Variants of a minibinder against ribosomal protein bS20

Our target was small ribosomal subunit protein bS20.

Target sequence: MANTQSAKKRIRSNARKHERNTVYRSRVKTMVKKAEMSIFSGTPDEEAVRDAISTLDKAAVKGIIHKNNAARRKSRLMKKLNAASA

Starting binder: SEPLEGESAEEALEREQDEIEQEFVRLHVRVQRIVRELRRRGMHDEAREIDRLSEEAARGMLRAMDGPPSRAQKKVDRVERVLELAERIAQ

This is the structural model for those sequences.
Amino acid sequence: MANTQSAKKRIRSNARKHERNTVYRSRVKTMVKKAEMSIFSGTPDEEAVRDAISTLDKAAVKGIIHKNNAARRKSRLMKKLNAASA
Amino acid sequence: SEPLEGESAEEALEREQDEIEQEFVRLHVRVQRIVRELRRRGMHDEAREIDRLSEEAARGMLRAMDGPPSRAQKKVDRVERVLELAERIAQ
């Protein structure tokens, strides 16, 4: 029955990682909504859009969201920005 | 909403949702053009009210993005009514 301490350490580390990822996913969602709100208000905030894209990219690199999810969300954001600029 | 060739059911729903959101943005742009015209004409109370209604619809769409396409479509319908009102005011 060796390594029950190692198993317990791994469980606690996984729990902290999951909580951190949940908070980061919430931040991503908030950043994207802020950018989209600016687009929908008719005065796109270019800095907010850039920040949302960067945050999506960082989340994908960190494995917090799947890279395909990040790509789709960036594409949706850019399509809405482009439609607002037409 | 039916999947395209090589498209999963989930991808088809995402595409349908994206198309609805793009339609919302196109309608919202038209509303905002009218708001700017009303402001230019000095019709500030009318512009403010139309802008408020459009902003409420936009917040509703942001909430609807996490739900089914039918909920998002209701927000498109709402901003379409705002556009009709704006057009009547500006005629």

The structures and binding effects here are all model predictions, so experiments might show something different.

We began with phenylalanine in place of Arg59 and tyrosine in place of Asp66, both in the binder's second helix. Following these mutations, the predicted complex was less stable than with the starting design, our reference. Two charged side chains had become aromatic, but neither binder could be placed reliably on the target, so no contact explained the loss.

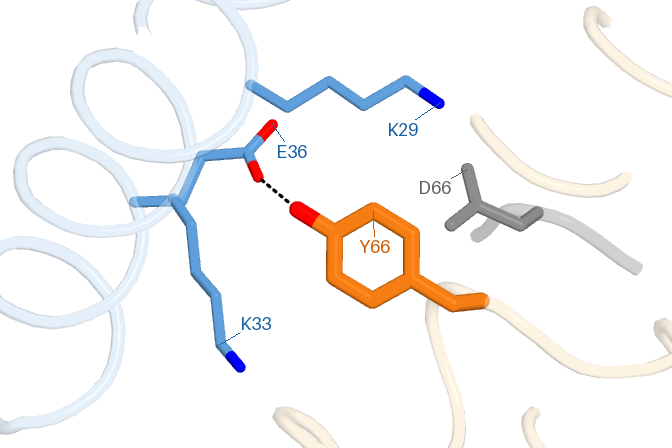
Tyrosine in place of binder Asp66, with the old side chain gray, the new one orange, and target Lys29, Lys33 and Glu36 blue. Dashes in these pictures mark polar contacts in a single prediction; the discussion ignores those that don't recur across predictions.

Against the target, the form with serine in place of Arg33 was predicted to perform on a par with the reference. Shortening this first-helix side chain and removing its charge left the binding mode uncertain, and we kept the arginine.

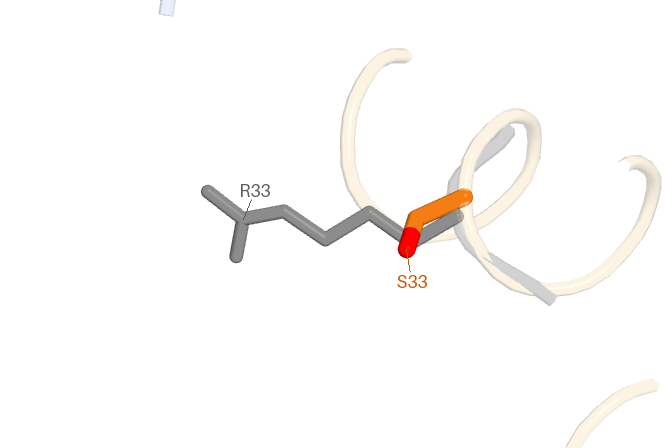
Serine in place of binder Arg33, with the old binder overlaid on the new pose and no target residue near enough to draw.

The variant with tyrosines in place of Met61 and Leu62 bound worse in the model. Both mutations put bulky rings with polar tips on the second helix, and their effects could not be separated.

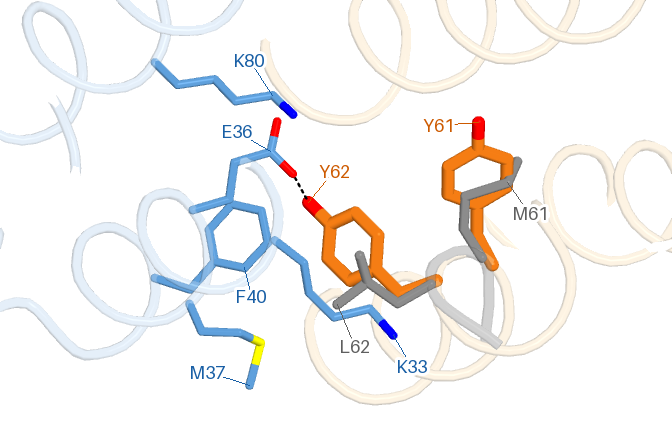
Tyrosines in place of binder Met61 and Leu62, with the old binder overlaid and target Lys33, Glu36, Met37 and Phe40 shown.

Next came isoleucine in place of Ala58, and here predicted binding held. The second helix seemed to tolerate a larger, branched side chain, although the binder's placement remained unsettled. The reference stayed the same.

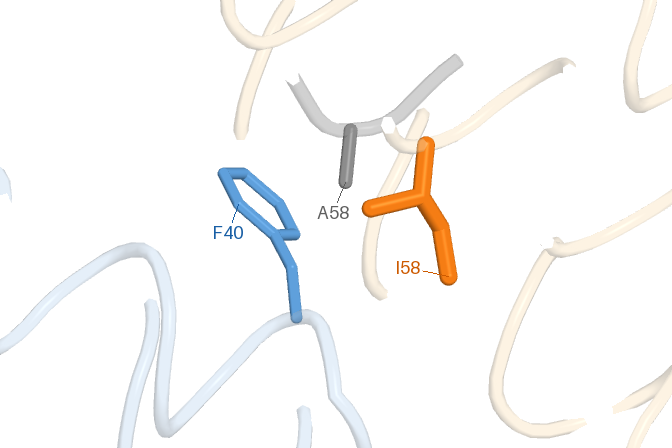
Isoleucine in place of binder Ala58, with target Phe40.

According to the structural model, tyrosine in place of Glu14 together with methionine in place of Arg33 decreased binding. The first helix lost two charges, but there were no trustworthy contacts to say whether either mattered.

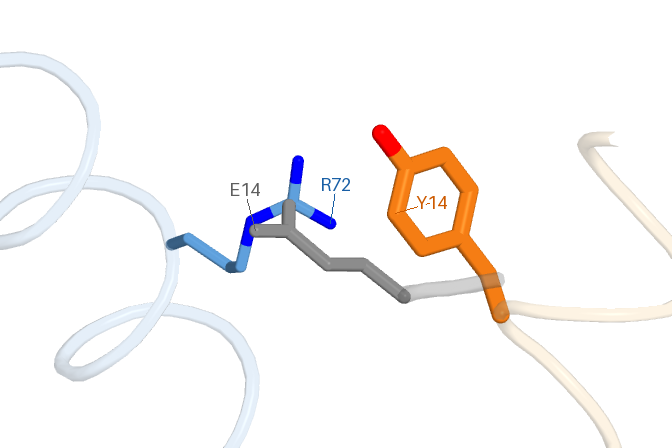
Tyrosine in place of binder Glu14, with target Arg72.

For the binder carrying tyrosine in place of Phe24, predicted association was disfavored relative to the reference. This added only a hydroxyl to a ring on the first helix. Perhaps the extra size or polarity was unwelcome, though the structures were too uncertain to show it.

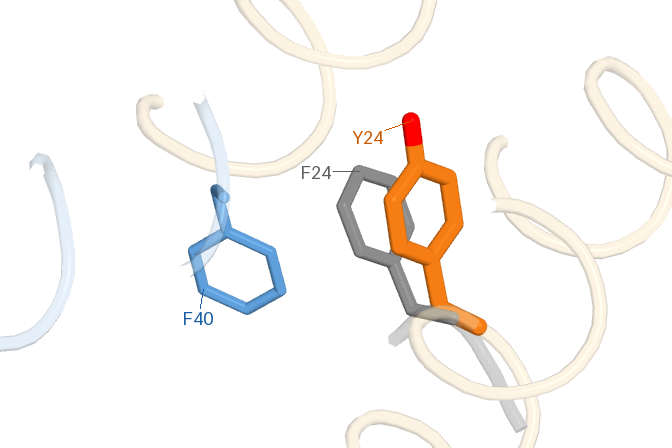
Tyrosine in place of binder Phe24, with target Phe40.

With methionine in place of Val25, one position along, the modelled complex was less stable. A compact, branched side chain may have suited this spot better than a long one, but I infer that from chemistry alone.

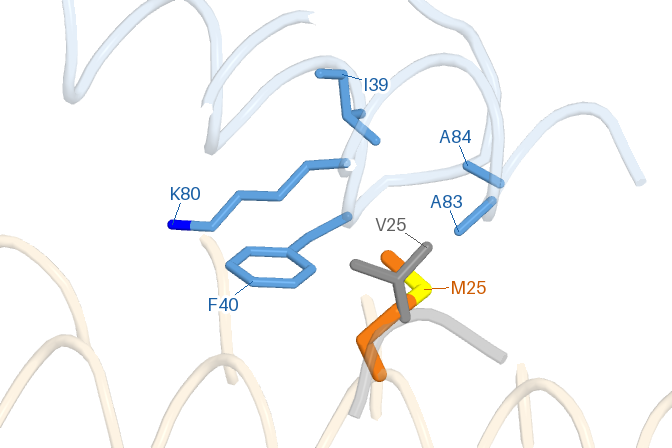
Methionine in place of binder Val25, with target Ile39, Phe40, Ala83 and Ala84.

The form with phenylalanine in place of Asp18 and arginine in place of Val29 was predicted to perform worse than the reference. Both mutations made the first helix more positive, a possible drawback against a target rich in lysine and arginine, though no dependable contacts supported that reading.

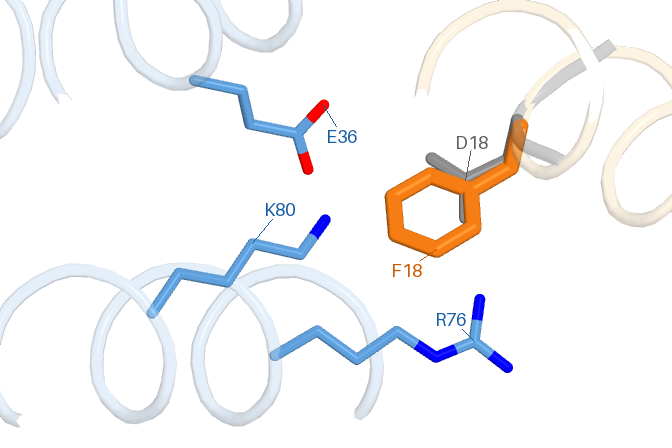
Phenylalanine in place of binder Asp18, with the old binder overlaid and target Glu36, Arg76 and Lys80 shown.

The variant with arginine in place of Glu14 and asparagine in place of Leu62 was expected to bind worse. It reversed a charge on the first helix and made a hydrophobic position on the second polar. Where it sat on the target remained unclear.

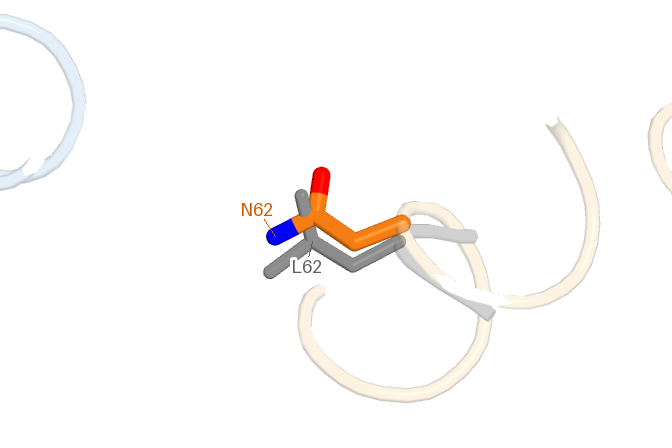
Asparagine in place of binder Leu62, with the old binder overlaid and no target residue within drawing range.

Then came glutamate in place of Val29, and computed binding worsened. This first-helix position may have preferred an uncharged side chain, which would also fit the variant with arginine there. The starting design remained our reference.

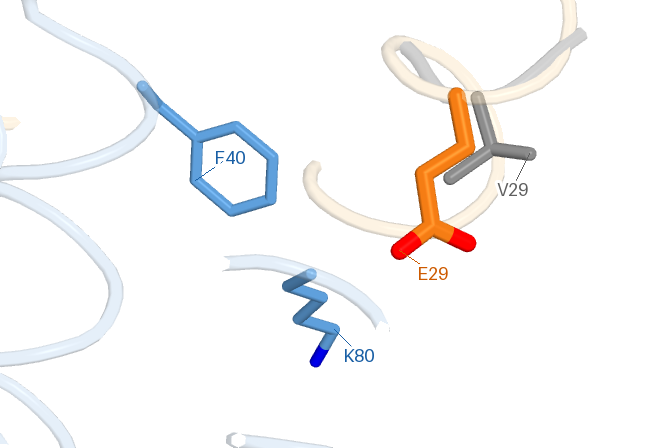
Glutamate in place of binder Val29, with the old binder overlaid and target Phe40 and Lys80 shown.

According to the model, serine in place of Met65 greatly increased binding. With methionine, the binder had no well-defined position. Now it had one, and Ser65, on the second helix, formed a hydrogen bond to target Lys33. A small hydroxyl-bearing side chain plausibly suited that lysine better than a long hydrophobic one. This variant became the reference.

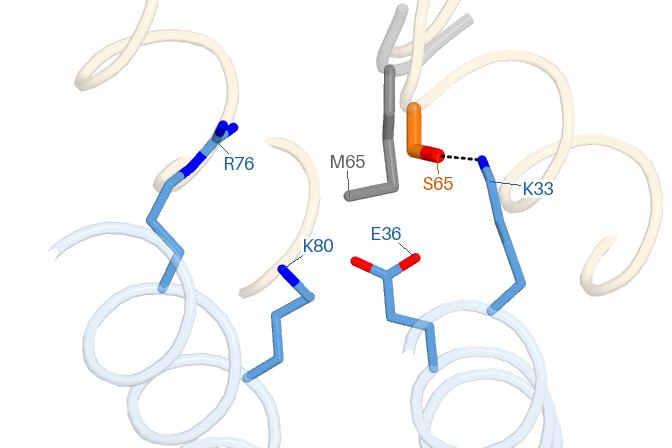
Serine in place of binder Met65, with target Lys33, Glu36, Arg76 and Lys80.

For the binder carrying tryptophan in place of Asp18, predicted association was strongly disfavored relative to the new reference. The aspartate had rested against target Arg76 and formed salt bridges with Arg76 and Lys79. With tryptophan, the binder could no longer be placed reliably. The large, rigid ring may have been hard to accommodate among those long target side chains.

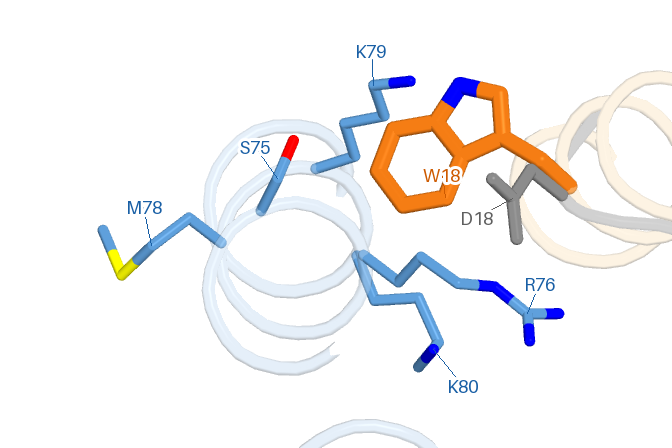
Tryptophan in place of binder Asp18, overlaid on the earlier pose, with target Arg76, Lys79 and Lys80.

Following the introduction of tyrosine in place of Val25 and leucine in place of Asp66, the modelled complex was far less stable. Val25 had nestled among target Ile39, Phe40, Ala83 and Ala84, while Asp66 had made a salt bridge with target Lys33. The variant had no clear binding mode. Crowding of the hydrophobic patch, loss of the charge pair, or both could have been responsible.

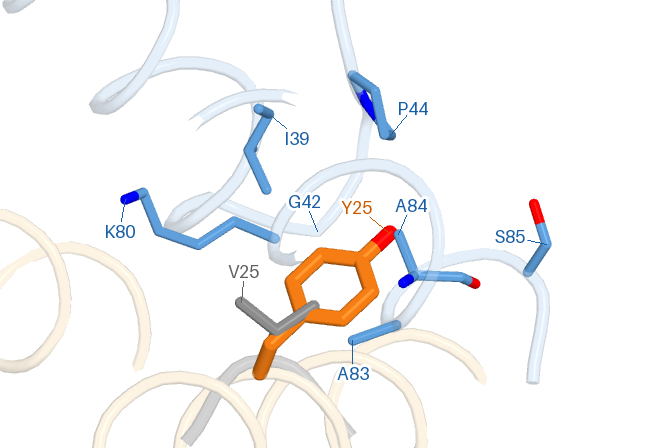
Tyrosine in place of binder Val25, overlaid on the earlier pose, with target Ile39, Gly42, Ala83 and Ala84.

Against the target, the form with aspartate in place of Glu14 and glutamate in place of Asp18 was predicted to perform far worse than the reference. Glu14 had formed salt bridges with target Arg72 and Arg76, and Asp18 with target Arg76 and Lys79. The swap preserved both charges, yet the placement became uncertain. One side chain was a carbon shorter and the other a carbon longer, suggesting that reach mattered at one or both positions.

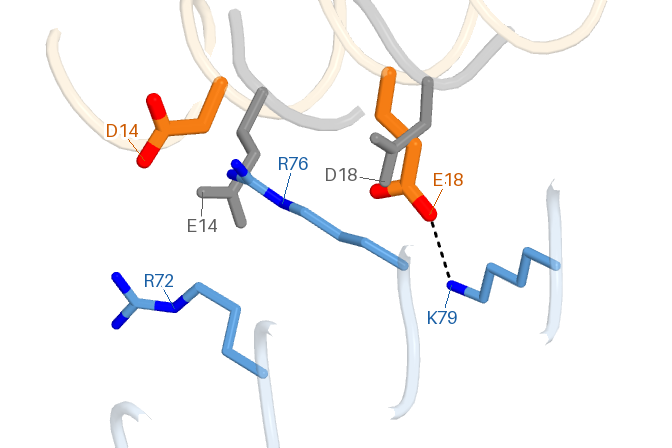
Aspartate in place of binder Glu14 and glutamate in place of Asp18, with target Arg72, Arg76 and Lys79.

The variant with tryptophan in place of Phe24 bound far worse in the model. Either ring lay against target Phe40, but contacts shifted elsewhere. Binder Glu14 lost its salt bridge to target Arg72 and its packing against Arg76, and binder Glu21 stopped packing against target Lys80. That lysine instead gained a salt bridge from binder Asp18 and a contact with Gln22. The larger ring may have displaced the first helix, consistent with the earlier loss with tyrosine.

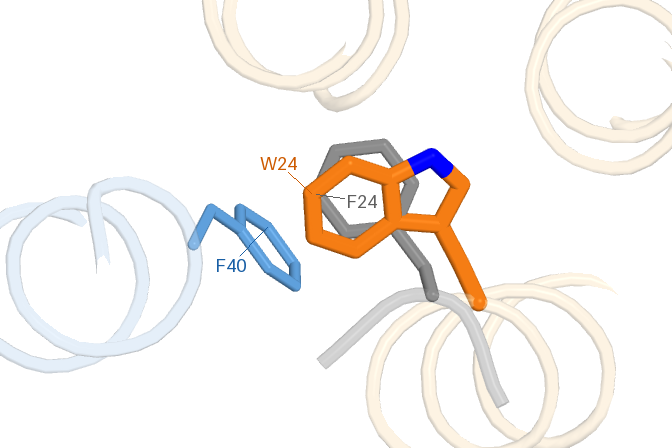
Tryptophan in place of binder Phe24, with target Phe40.

We turned to leucine in place of Asp18 and asparagine in place of His28, both on the first helix, and predicted binding improved greatly. Position 18 gave up its salt bridges and instead lay against target Lys79 and Lys80, whose hydrocarbon stems can offer leucine a nonpolar surface. Asn28 kept the histidine's hydrogen bond to the backbone of target Phe40 but lost its contact with Ser41.

Elsewhere, binder Glu14 traded its packing and salt bridge with target Arg76 for a backbone hydrogen bond, and binder Glu55 lost a hydrogen bond to target Ser41. Binder Gln22 gained one to the backbone of target Lys79, and binder Val29 met target Gly42. The helix may have settled into a better fit, though neither mutation could be credited alone. Both were carried into the new reference.

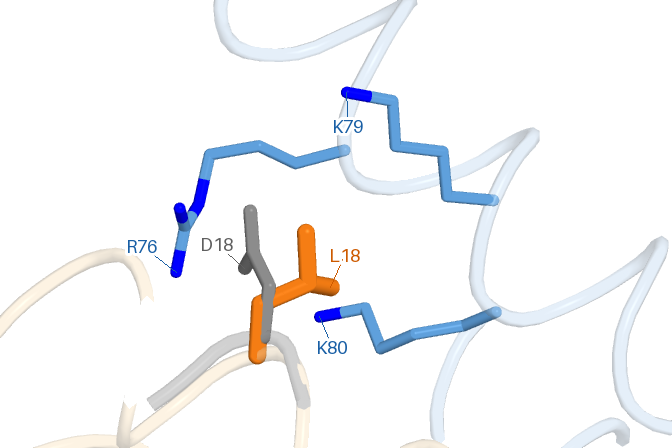
Leucine in place of binder Asp18, with target Arg76, Lys79 and Lys80.

According to the structural model, methionines in place of Phe24 and Ala58 decreased binding. Met24 still touched target Phe40, while Met58 kept alanine's contacts with target Met37 and Phe40 and added Ser41. However, binder Gln32 lost contact with target Gly42 and Thr43, and binder Arg59 with target Met37. Losing the aromatic ring or adding bulk at position 58 may have disturbed the surrounding fit. Neither mutation was kept.

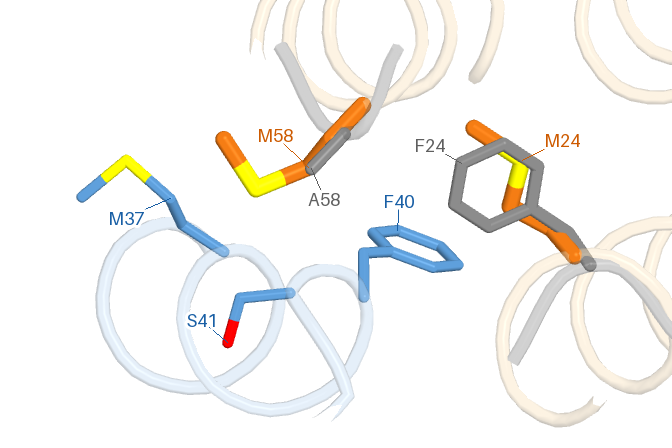
Methionines in place of binder Phe24 and Ala58, with target Met37, Phe40 and Ser41.

The best design overall therefore had leucine in place of Asp18, asparagine in place of His28 and serine in place of Met65. It was predicted to bind far better than the start, through a confidently modelled interface.

Final binder: SEPLEGESAEEALEREQLEIEQEFVRLNVRVQRIVRELRRRGMHDEAREIDRLSEEAARGMLRASDGPPSRAQKKVDRVERVLELAERIAQ

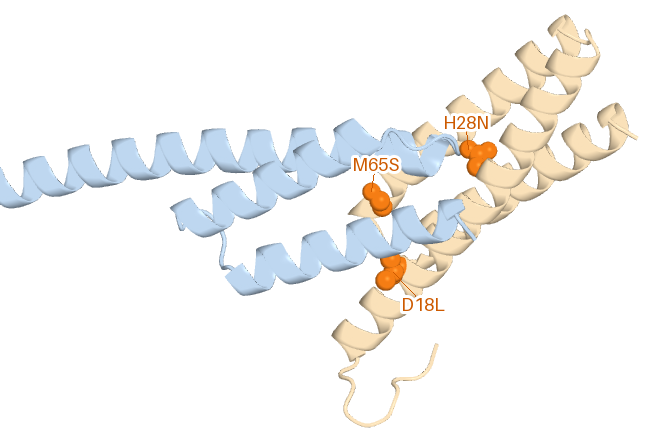
The final complex, with the target pale blue, the binder pale orange and the side chains that differ from the start as orange spheres.

So what did this target want? The predictions favored a hydrophobic center around target Phe40, supplied by binder Phe24, Val25, Ala58, Met61 and Leu62, with Val25 also reaching target Ile39, Ala83 and Ala84. Beside target Lys33, they favored a small polar serine at binder position 65, with the acidic Asp66 alongside. Along the first helix, they favored the combination of leucine at 18, against target Lys79 and Lys80, and asparagine at 28, bonded to the target's backbone. Binder Glu14, Glu21 and Gln22 added polar links to target Arg76, Lys80 and Lys79, respectively, while binder Val29 and Gln32 met the target's loop at Gly42.

The predictions argued against larger rings at binder position 24, longer side chains at 25, charge at 29, tryptophan at 18, methionine at 65 and swapping the acids at 14 and 18. Even on this positively charged target, they appeared to favor side chains that fitted closely over keeping every salt bridge.